Reading an Interface Residue by Residue: A Minibinder Against Methylenetetrahydrofolate Reductase

A phenylalanine in a loop is the most distinctive feature of this site: a broad aromatic ring with strand residues on one side of it in the sequence and, further along, a helix carrying an arginine and a lysine. The target is methylenetetrahydrofolate reductase, the enzyme that makes 5-methyltetrahydrofolate, and the binder is a minibinder of 89 residues. Everything said here about binding is a forecast computed from modelled structures, not a laboratory measurement.

Target sequence: MKAGSNLEKVLSEGLFAVTGEISPPKGNDIGAIKRKADLMKGCVDAVNVTDNQTASVRMSSLSTSSLLVQMGLEPVMHMTTRDRNRIAMQSDLMGAAALGVRNVLCLTGVHQSLGNQVDSKNVYDLDSVQLVDCVRMMRD

Starting binder sequence: MTEEELIEFILEVLEEPGDDAEVAKIIKTFPISRDVLERFRKILERFVRDEEDSLTIQLINAKGDVVVRDFSGPDADDDAARLLERLRS

Predicted starting complex, target first:
Amino acid sequence: MKAGSNLEKVLSEGLFAVTGEISPPKGNDIGAIKRKADLMKGCVDAVNVTDNQTASVRMSSLSTSSLLVQMGLEPVMHMTTRDRNRIAMQSDLMGAAALGVRNVLCLTGVHQSLGNQVDSKNVYDLDSVQLVDCVRMMRD
Amino acid sequence: MTEEELIEFILEVLEEPGDDAEVAKIIKTFPISRDVLERFRKILERFVRDEEDSLTIQLINAKGDVVVRDFSGPDADDDAARLLERLRS
């Protein structure tokens, strides 16, 4: 079988995958990303990259995922439906694929009233199930 | 590594409170390979060596079973070092 990602291959073999997690920095410090990546390099099947976890503004999961690909890791890019409409979601999915991102985790995200941008407006143009369908259709 | 040591390590990785017999039954149903344990040990060694502030590792299978081990807070390095000592025995 020719999997599109190493994570998919490990899971299709019925094994436990080892994954890590990186929360992008609250600024643009690439060194913080690299230090976490160095802990895991060569030892994980994939690395989860969070998307403004707890509704707190951080460097984007797309840009962080792109950097991890360049560093030789396989990201699982998180994409919440909270923060962008379907045009932005599809555009970012196309960009992520072009940049070498092969795994996406679709999720709703916690409400922005719990984060550091409480006055922001949520979007929810698609829900997480609809986003999964969109990702599947784009892969075909 | 002996079978008992492997079971104890898996139970600590799972951080499961309560019934060790039920956790061991789950682990036997979804065996974790020696390769996975060695990769986890290597990550822990790096974490302690580099004095990073936090580490999250997950084990996941195709059925969606997920085990999360999180090392954070003021005791993170000590907790990781204790687990490493057990892995080296």

The loop phenylalanine is the target's Phe16. In the starting design, binder residues Phe30 and Asn61 pack against it. Binder strand 1 pairs with the target strand through the backbones of Thr56, Gln58 and Ile60, which meet the target's Glu21, Thr19 and Ala17. Binder helix 3 places Arg39 beside the target's Asp45 and Arg46 near the end of the target helix, while Glu52 and Asp53, in a binder loop, face the target's basic Arg35 and Lys36. This is the first working design. Each round below changes it, and a mutation is kept only if the result scores above it.

The first round tests p.Arg39His/p.Phe47Val/p.Ala62Val. Arg39 touches the target's Val18 and Cys43, hydrogen-bonds to the backbone of Cys43 and forms a salt bridge with Asp45. Phe47, also on helix 3, only grazes the target's Leu39, and Ala62, in a loop, packs on Leu11. The trio is predicted to be strongly deleterious, and the working design stands. The model settles on no reliable placement, so the new contacts cannot be read. Histidine's weaker positive charge opposite Asp45 may contribute, but the three changes are not separated.

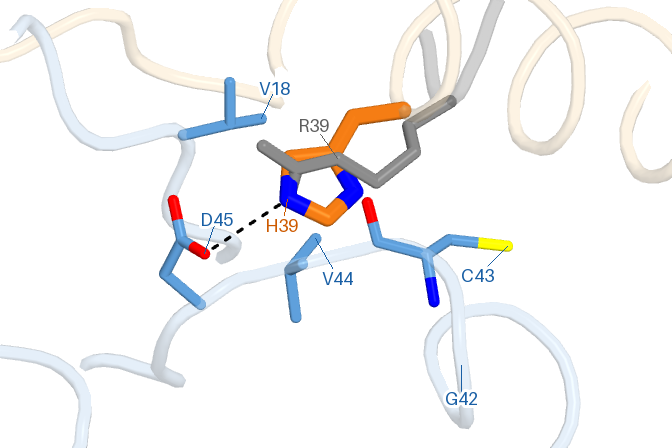
Close-up of p.Arg39His, with the old side chain in gray, the new one in orange and the target's Val18, Cys43 and Asp45 among the residues in blue. Here and below, any dashes link polar atoms that lie close in one sampled model; only those that persist from model to model count as bonds in the text.

The second round makes one change, p.Ala62Ser, at the loop residue that packs on the target's Leu11. It is predicted to be neutral, and the working design is unchanged. Ser62 touches the target's Gly14 instead, and the binder's Leu59 gains contact with Phe16. Alanine and serine are both small, which probably explains the slight effect.

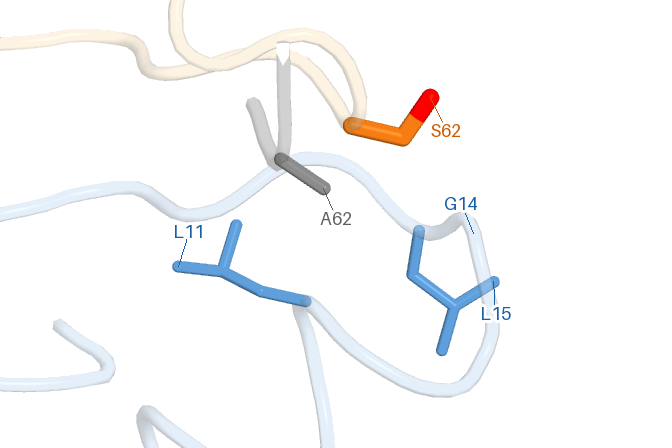
Close-up of p.Ala62Ser near the target's Leu11 and Gly14.

Next comes p.Ile60Val, in the middle of binder strand 1, where the backbone of Ile60 pairs with that of the target's Ala17. This mutation is predicted to be beneficial, and it is carried forward. Val60 keeps the backbone pairing and now packs on Ala17 as well, while the binder's Val36 and Leu59 reach Phe16. The shorter side chain may simply suit this spot better.

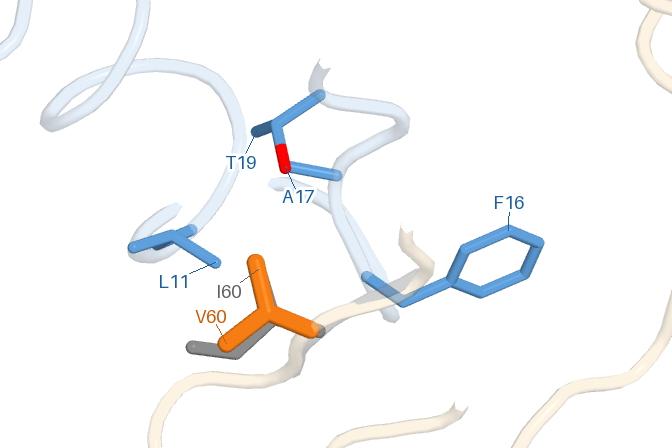
Close-up of p.Ile60Val beside the target's Ala17, with Leu11, Phe16 and Thr19.

With Val60 in place, the following round tries p.Pro31Val/p.Asp50Asn/p.Glu52Gln, all in loops. Pro31 packs on the target's Phe16 and Asp50 on Leu39; Glu52 touches Arg35 and Leu39 and forms salt bridges with Arg35 and Lys36. The variant scores far below the working design and is dropped. Val31 holds no lasting contact, Asn50 hardly meets Leu39, and Gln52 keeps only Leu39. Loss of the negative charge facing two basic residues is a plausible cause, though the mutations arrive together.

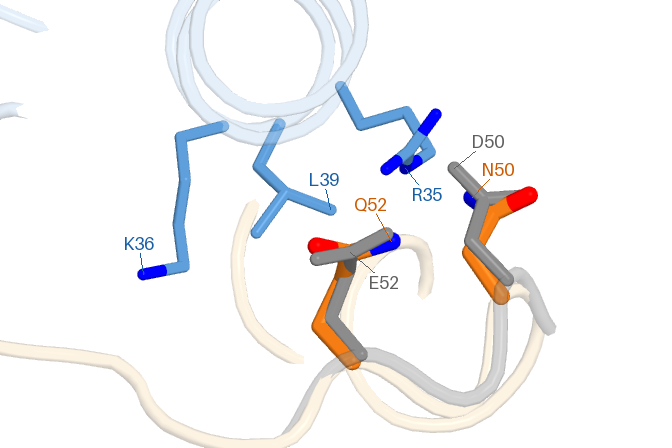
Close-up of p.Asp50Asn/p.Glu52Gln near the target's Arg35, Lys36 and Leu39.

The fifth round isolates p.Asn61Ala, on strand 1, where Asn61 packs on the target's Phe16. Alone, it is predicted to be strongly deleterious, so Asn61 stays. Ala61 still touches Phe16 and the binder's Ile26 joins it, but Pro31 and Val36 let go of that ring and Leu59 leaves Val18. These shifts do not fully explain so large a drop.

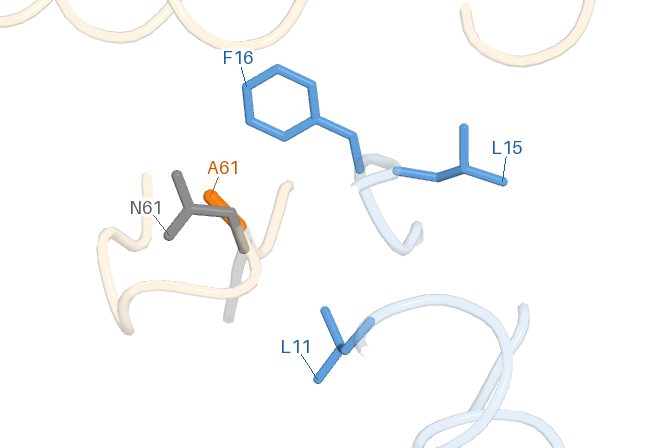
Close-up of p.Asn61Ala by the target's Phe16, with Leu11 and Leu15.

The next mutation is p.Phe47Tyr, on helix 3, where Phe47 makes only marginal contact with the target's Leu39. The prediction is neutral, and the working design does not change. Tyr47 has the same marginal contact, as might be expected when one aromatic ring replaces another at the edge of the interface.

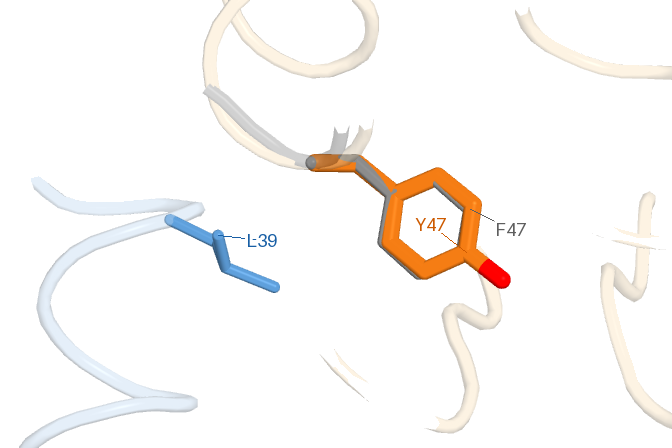
Close-up of p.Phe47Tyr near the target's Leu39.

Another round combines p.Lys42Phe/p.Phe47Glu/p.Leu59Phe. Lys42 packs on the target's Cys43, Phe47 grazes Leu39, and Leu59, on strand 1, packs on Phe16 and Val18. Together they score far below the working design, which is retained. The model gives no dependable placement, so neither the contacts nor the grouping shows which change is responsible.

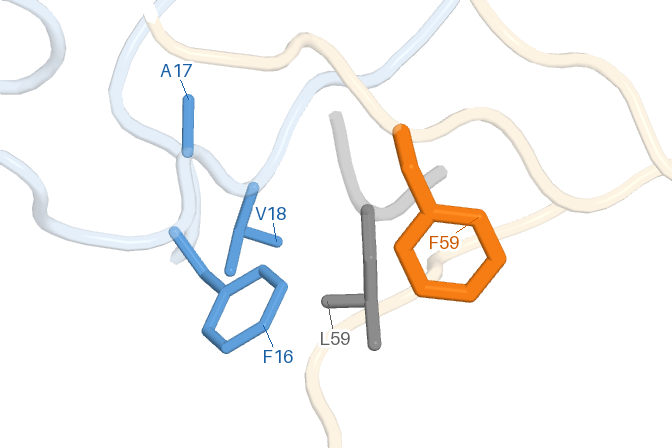
Close-up of p.Leu59Phe beside the target's Phe16, Ala17 and Val18.

The eighth round returns to two earlier positions with p.Pro31Arg/p.Arg39Gln/p.Asn61Ala. Pro31 and Asn61 both pack on the target's Phe16, and Arg39 holds Val18, Cys43 and the salt bridge to Asp45. The set is predicted to be strongly deleterious and is not kept. Arg31 only skims Phe16; Gln39 keeps its packing and hydrogen-bonds to the Cys43 backbone but loses the salt bridge. Uncharged glutamine cannot replace that attraction, yet p.Asn61Ala was already costly alone, so the blame stays shared.

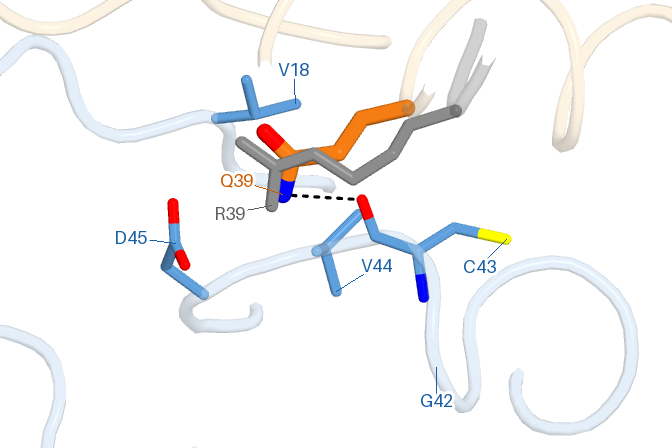
Close-up of p.Arg39Gln near the target's Val18, Cys43 and Asp45.

Then comes p.Pro31Trp/p.Arg39Tyr/p.Glu52Thr, starting from the same contacts: Pro31 on the target's Phe16, Arg39 with Asp45, and Glu52 with Arg35 and Lys36. This variant too scores far below the working design, which stays. Trp31 finds no stable contact, Tyr39 still packs on Val18 and Cys43, and Thr52 touches Lys36 and Leu39. The salt bridges of Arg39 and Glu52 are both gone, a likely but unseparated cost.

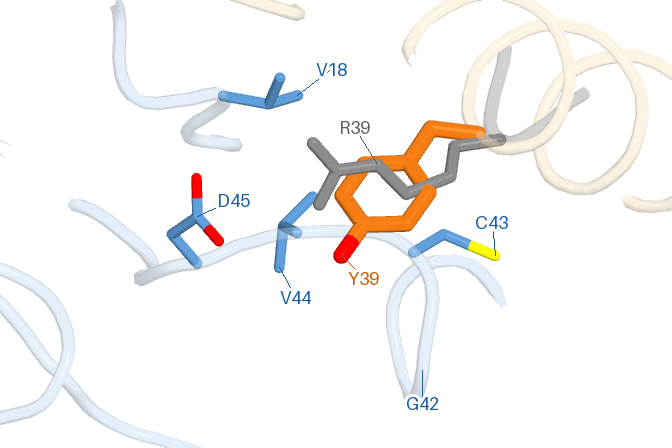
Close-up of p.Arg39Tyr with the target's Val18, Cys43 and Asp45.

The tenth round tests p.Arg39Phe/p.Leu55Trp/p.Asn61Ser. Arg39 pairs with the target's Asp45, Leu55 on strand 1 brushes Leu39, and Asn61 packs on Phe16. The combination is predicted to be strongly deleterious, leaving the working design as it was. Its placement is too uncertain to yield contacts. Phenylalanine carries no charge to meet Asp45, which may matter, but the other two changes could also contribute.

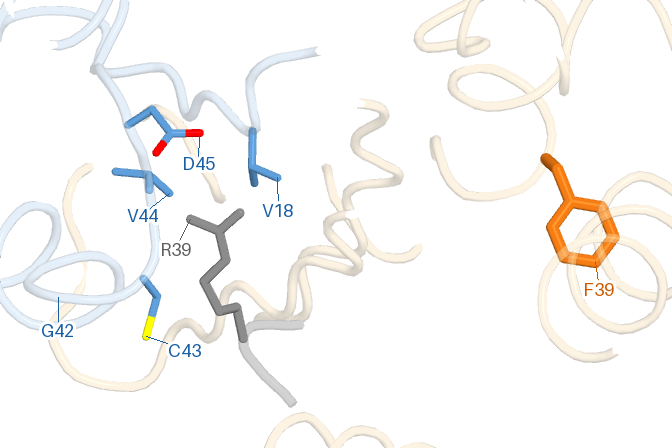
Close-up of p.Arg39Phe, laid onto the earlier design's pose, near the target's Val18, Cys43 and Asp45.

In p.Phe47Ile/p.Ser54Ala/p.Leu59Met, the loop residue Ser54 bonds to the target's Lys36 through both its backbone and its side chain, Leu59 packs on Phe16 and Val18, and Phe47 is marginal. The trio scores far below the working design and is set aside. Ala54 keeps only the backbone bond, Met59 keeps only Phe16, and Ile47 still grazes Leu39. Alanine has no polar group to bond with Lys36, one possible factor among three.

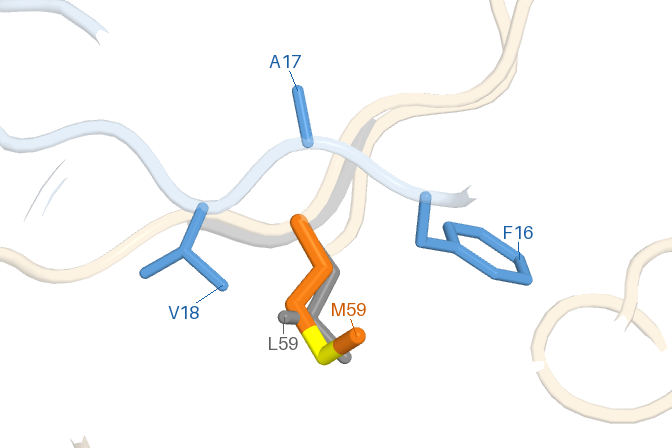
Close-up of p.Leu59Met by the target's Phe16, Ala17 and Val18.

The twelfth round is p.Phe30Gln/p.Asp50Ser/p.Asn61Ala. Phe30 and Asn61 pack on the target's Phe16, and Asp50 packs on Leu39. The set is predicted to be beneficial and becomes the working design. Gln30 still packs on Phe16 and adds a side-chain hydrogen bond to the backbone of Gly14; Ala61 keeps Phe16, while Ser50 barely reaches Leu39. The new polar contact may help, but the gain belongs to the combination, in which p.Asn61Ala no longer carries the penalty it showed alone.

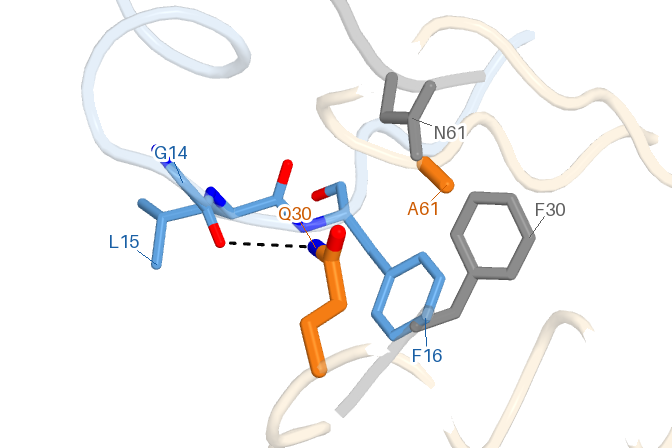
Close-up of p.Phe30Gln/p.Asn61Ala near the target's Gly14, Leu15 and Phe16, with the old binder laid onto the new pose.

From this new base, the next round makes p.Ile27Leu/p.Phe40His/p.Ser54Asp. Ile27, on helix 2, grazes the target's Phe16; Phe40, on helix 3, packs on Val18; Ser54 bonds to Lys36. The result is predicted to be strongly deleterious, and the base is kept. Yet Leu27 packs on Phe16, His40 stays on Val18, and Asp54 keeps the backbone bond and gains a salt bridge with Lys36. The contacts do not explain the loss.

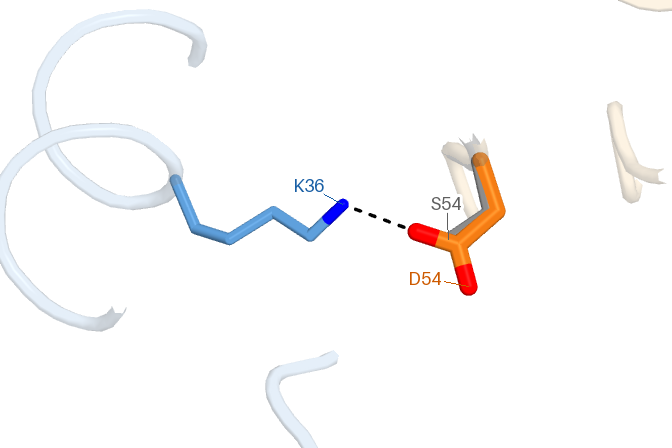
Close-up of p.Ser54Asp facing the target's Lys36.

The following set is p.Ile27Gly/p.Gln30His/p.Arg39Glu. Ile27 grazes the target's Phe16, Gln30 packs there and bonds to the Gly14 backbone, and Arg39 pairs with Asp45. It scores far below the working design and goes no further. Gly27 touches nothing lasting, His30 keeps Phe16 but not the Gly14 bond, and Glu39 retains only Cys43. An acid placed near Asp45 should repel it, though the other losses may add to the cost.

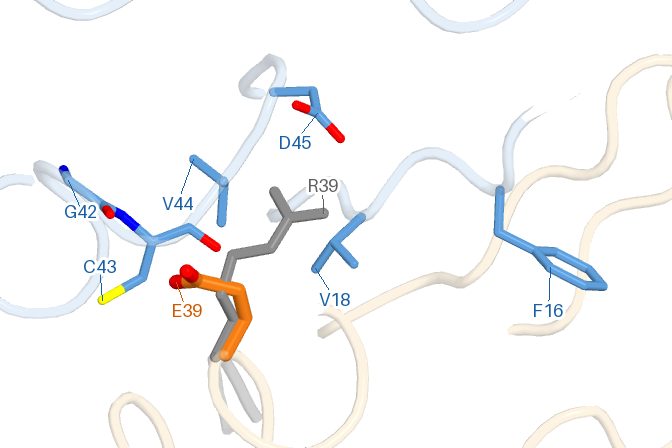
Close-up of p.Arg39Glu near the target's Phe16, Val18, Cys43 and Asp45.

Another round tries p.Gln30Met/p.Ser50Ile/p.Val60Ile. Gln30 holds the target's Phe16 and Gly14, Ser50 barely reaches Leu39, and Val60 packs on Leu11 while pairing with the Ala17 backbone. The prediction is strongly deleterious, and the working design remains. Met30 keeps Phe16 but loses the Gly14 bond, Ile50 packs on Leu39, and Ile60 keeps its pairing but trades Leu11 for Thr19. Methionine's nonpolar side chain is a poor substitute for glutamine's amide, one likely part of a joint effect.

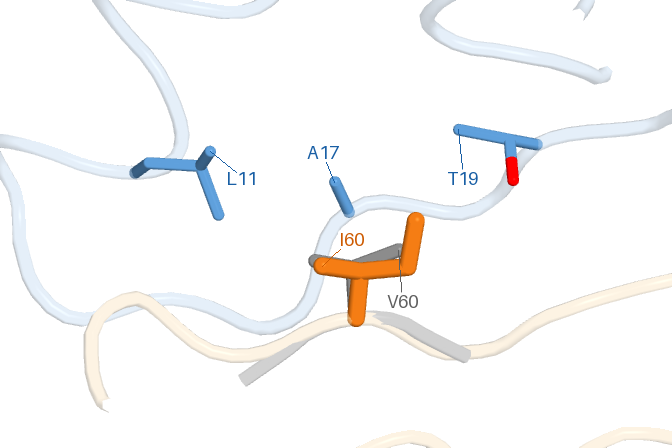
Close-up of p.Val60Ile with the target's Leu11, Ala17 and Thr19.

The sixteenth round is p.Arg49Ala/p.Ser54Asp/p.Asp79Glu. Arg49 and Asp79 have no stable contact with the target, while Ser54 bonds to Lys36. The set is predicted to be neutral, so the working design is not replaced. Asp54 again forms a salt bridge with Lys36 and keeps the backbone bond; the other two remain clear of the target. The added charge pairing may merely offset the lost side-chain hydrogen bond.

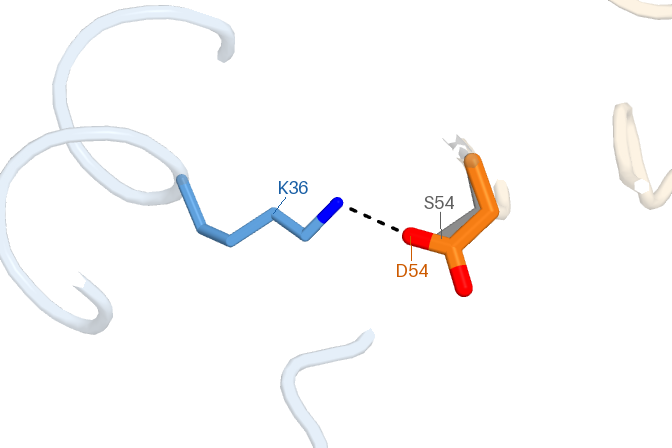
Close-up of p.Ser54Asp and the target's Lys36.

The best design overall is therefore the one from the twelfth round, which carries p.Phe30Gln/p.Asp50Ser/p.Ile60Val/p.Asn61Ala relative to the start and is predicted to bind far better than it.

Final binder sequence: MTEEELIEFILEVLEEPGDDAEVAKIIKTQPISRDVLERFRKILERFVRSEEDSLTIQLVAAKGDVVVRDFSGPDADDDAARLLERLRS

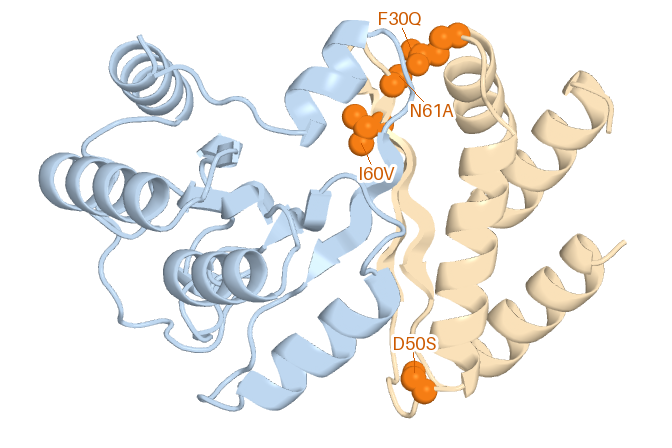
The whole final complex, with the target in pale blue, the binder in pale orange and the side chains that differ from the start as orange spheres.

What does this target want? The predictions favor a positive charge at binder position 39, facing the target's Asp45: histidine, glutamine, tyrosine, phenylalanine and glutamate all appear only in sets that score far lower, though never alone. They likewise favor an acid at position 52, facing Arg35 and Lys36; glutamine and threonine both lose those salt bridges, again in company. At position 54, a backbone bond to Lys36 persists in every variant whose contacts can be read, and a polar side chain seems sensible, but aspartate's extra salt bridge brings no predicted gain.

Around Phe16, glutamine at position 30 offers both packing and a bond to Gly14, and the histidine and methionine sets lose that bond. Position 61 depends on its surroundings: alanine is costly alone in the earlier design but acceptable beside Gln30 and Ser50. On the strand, valine at position 60 is the clearest single improvement, and leucine at 59 is best left alone, since phenylalanine and methionine occur only in poor sets. Small residues suit position 62, where serine matches alanine. Position 47 tolerates tyrosine and offers little to gain. Above all, the predictions advise against giving up charges that face Asp45, Arg35 and Lys36, and against judging a variant by its number of contacts alone.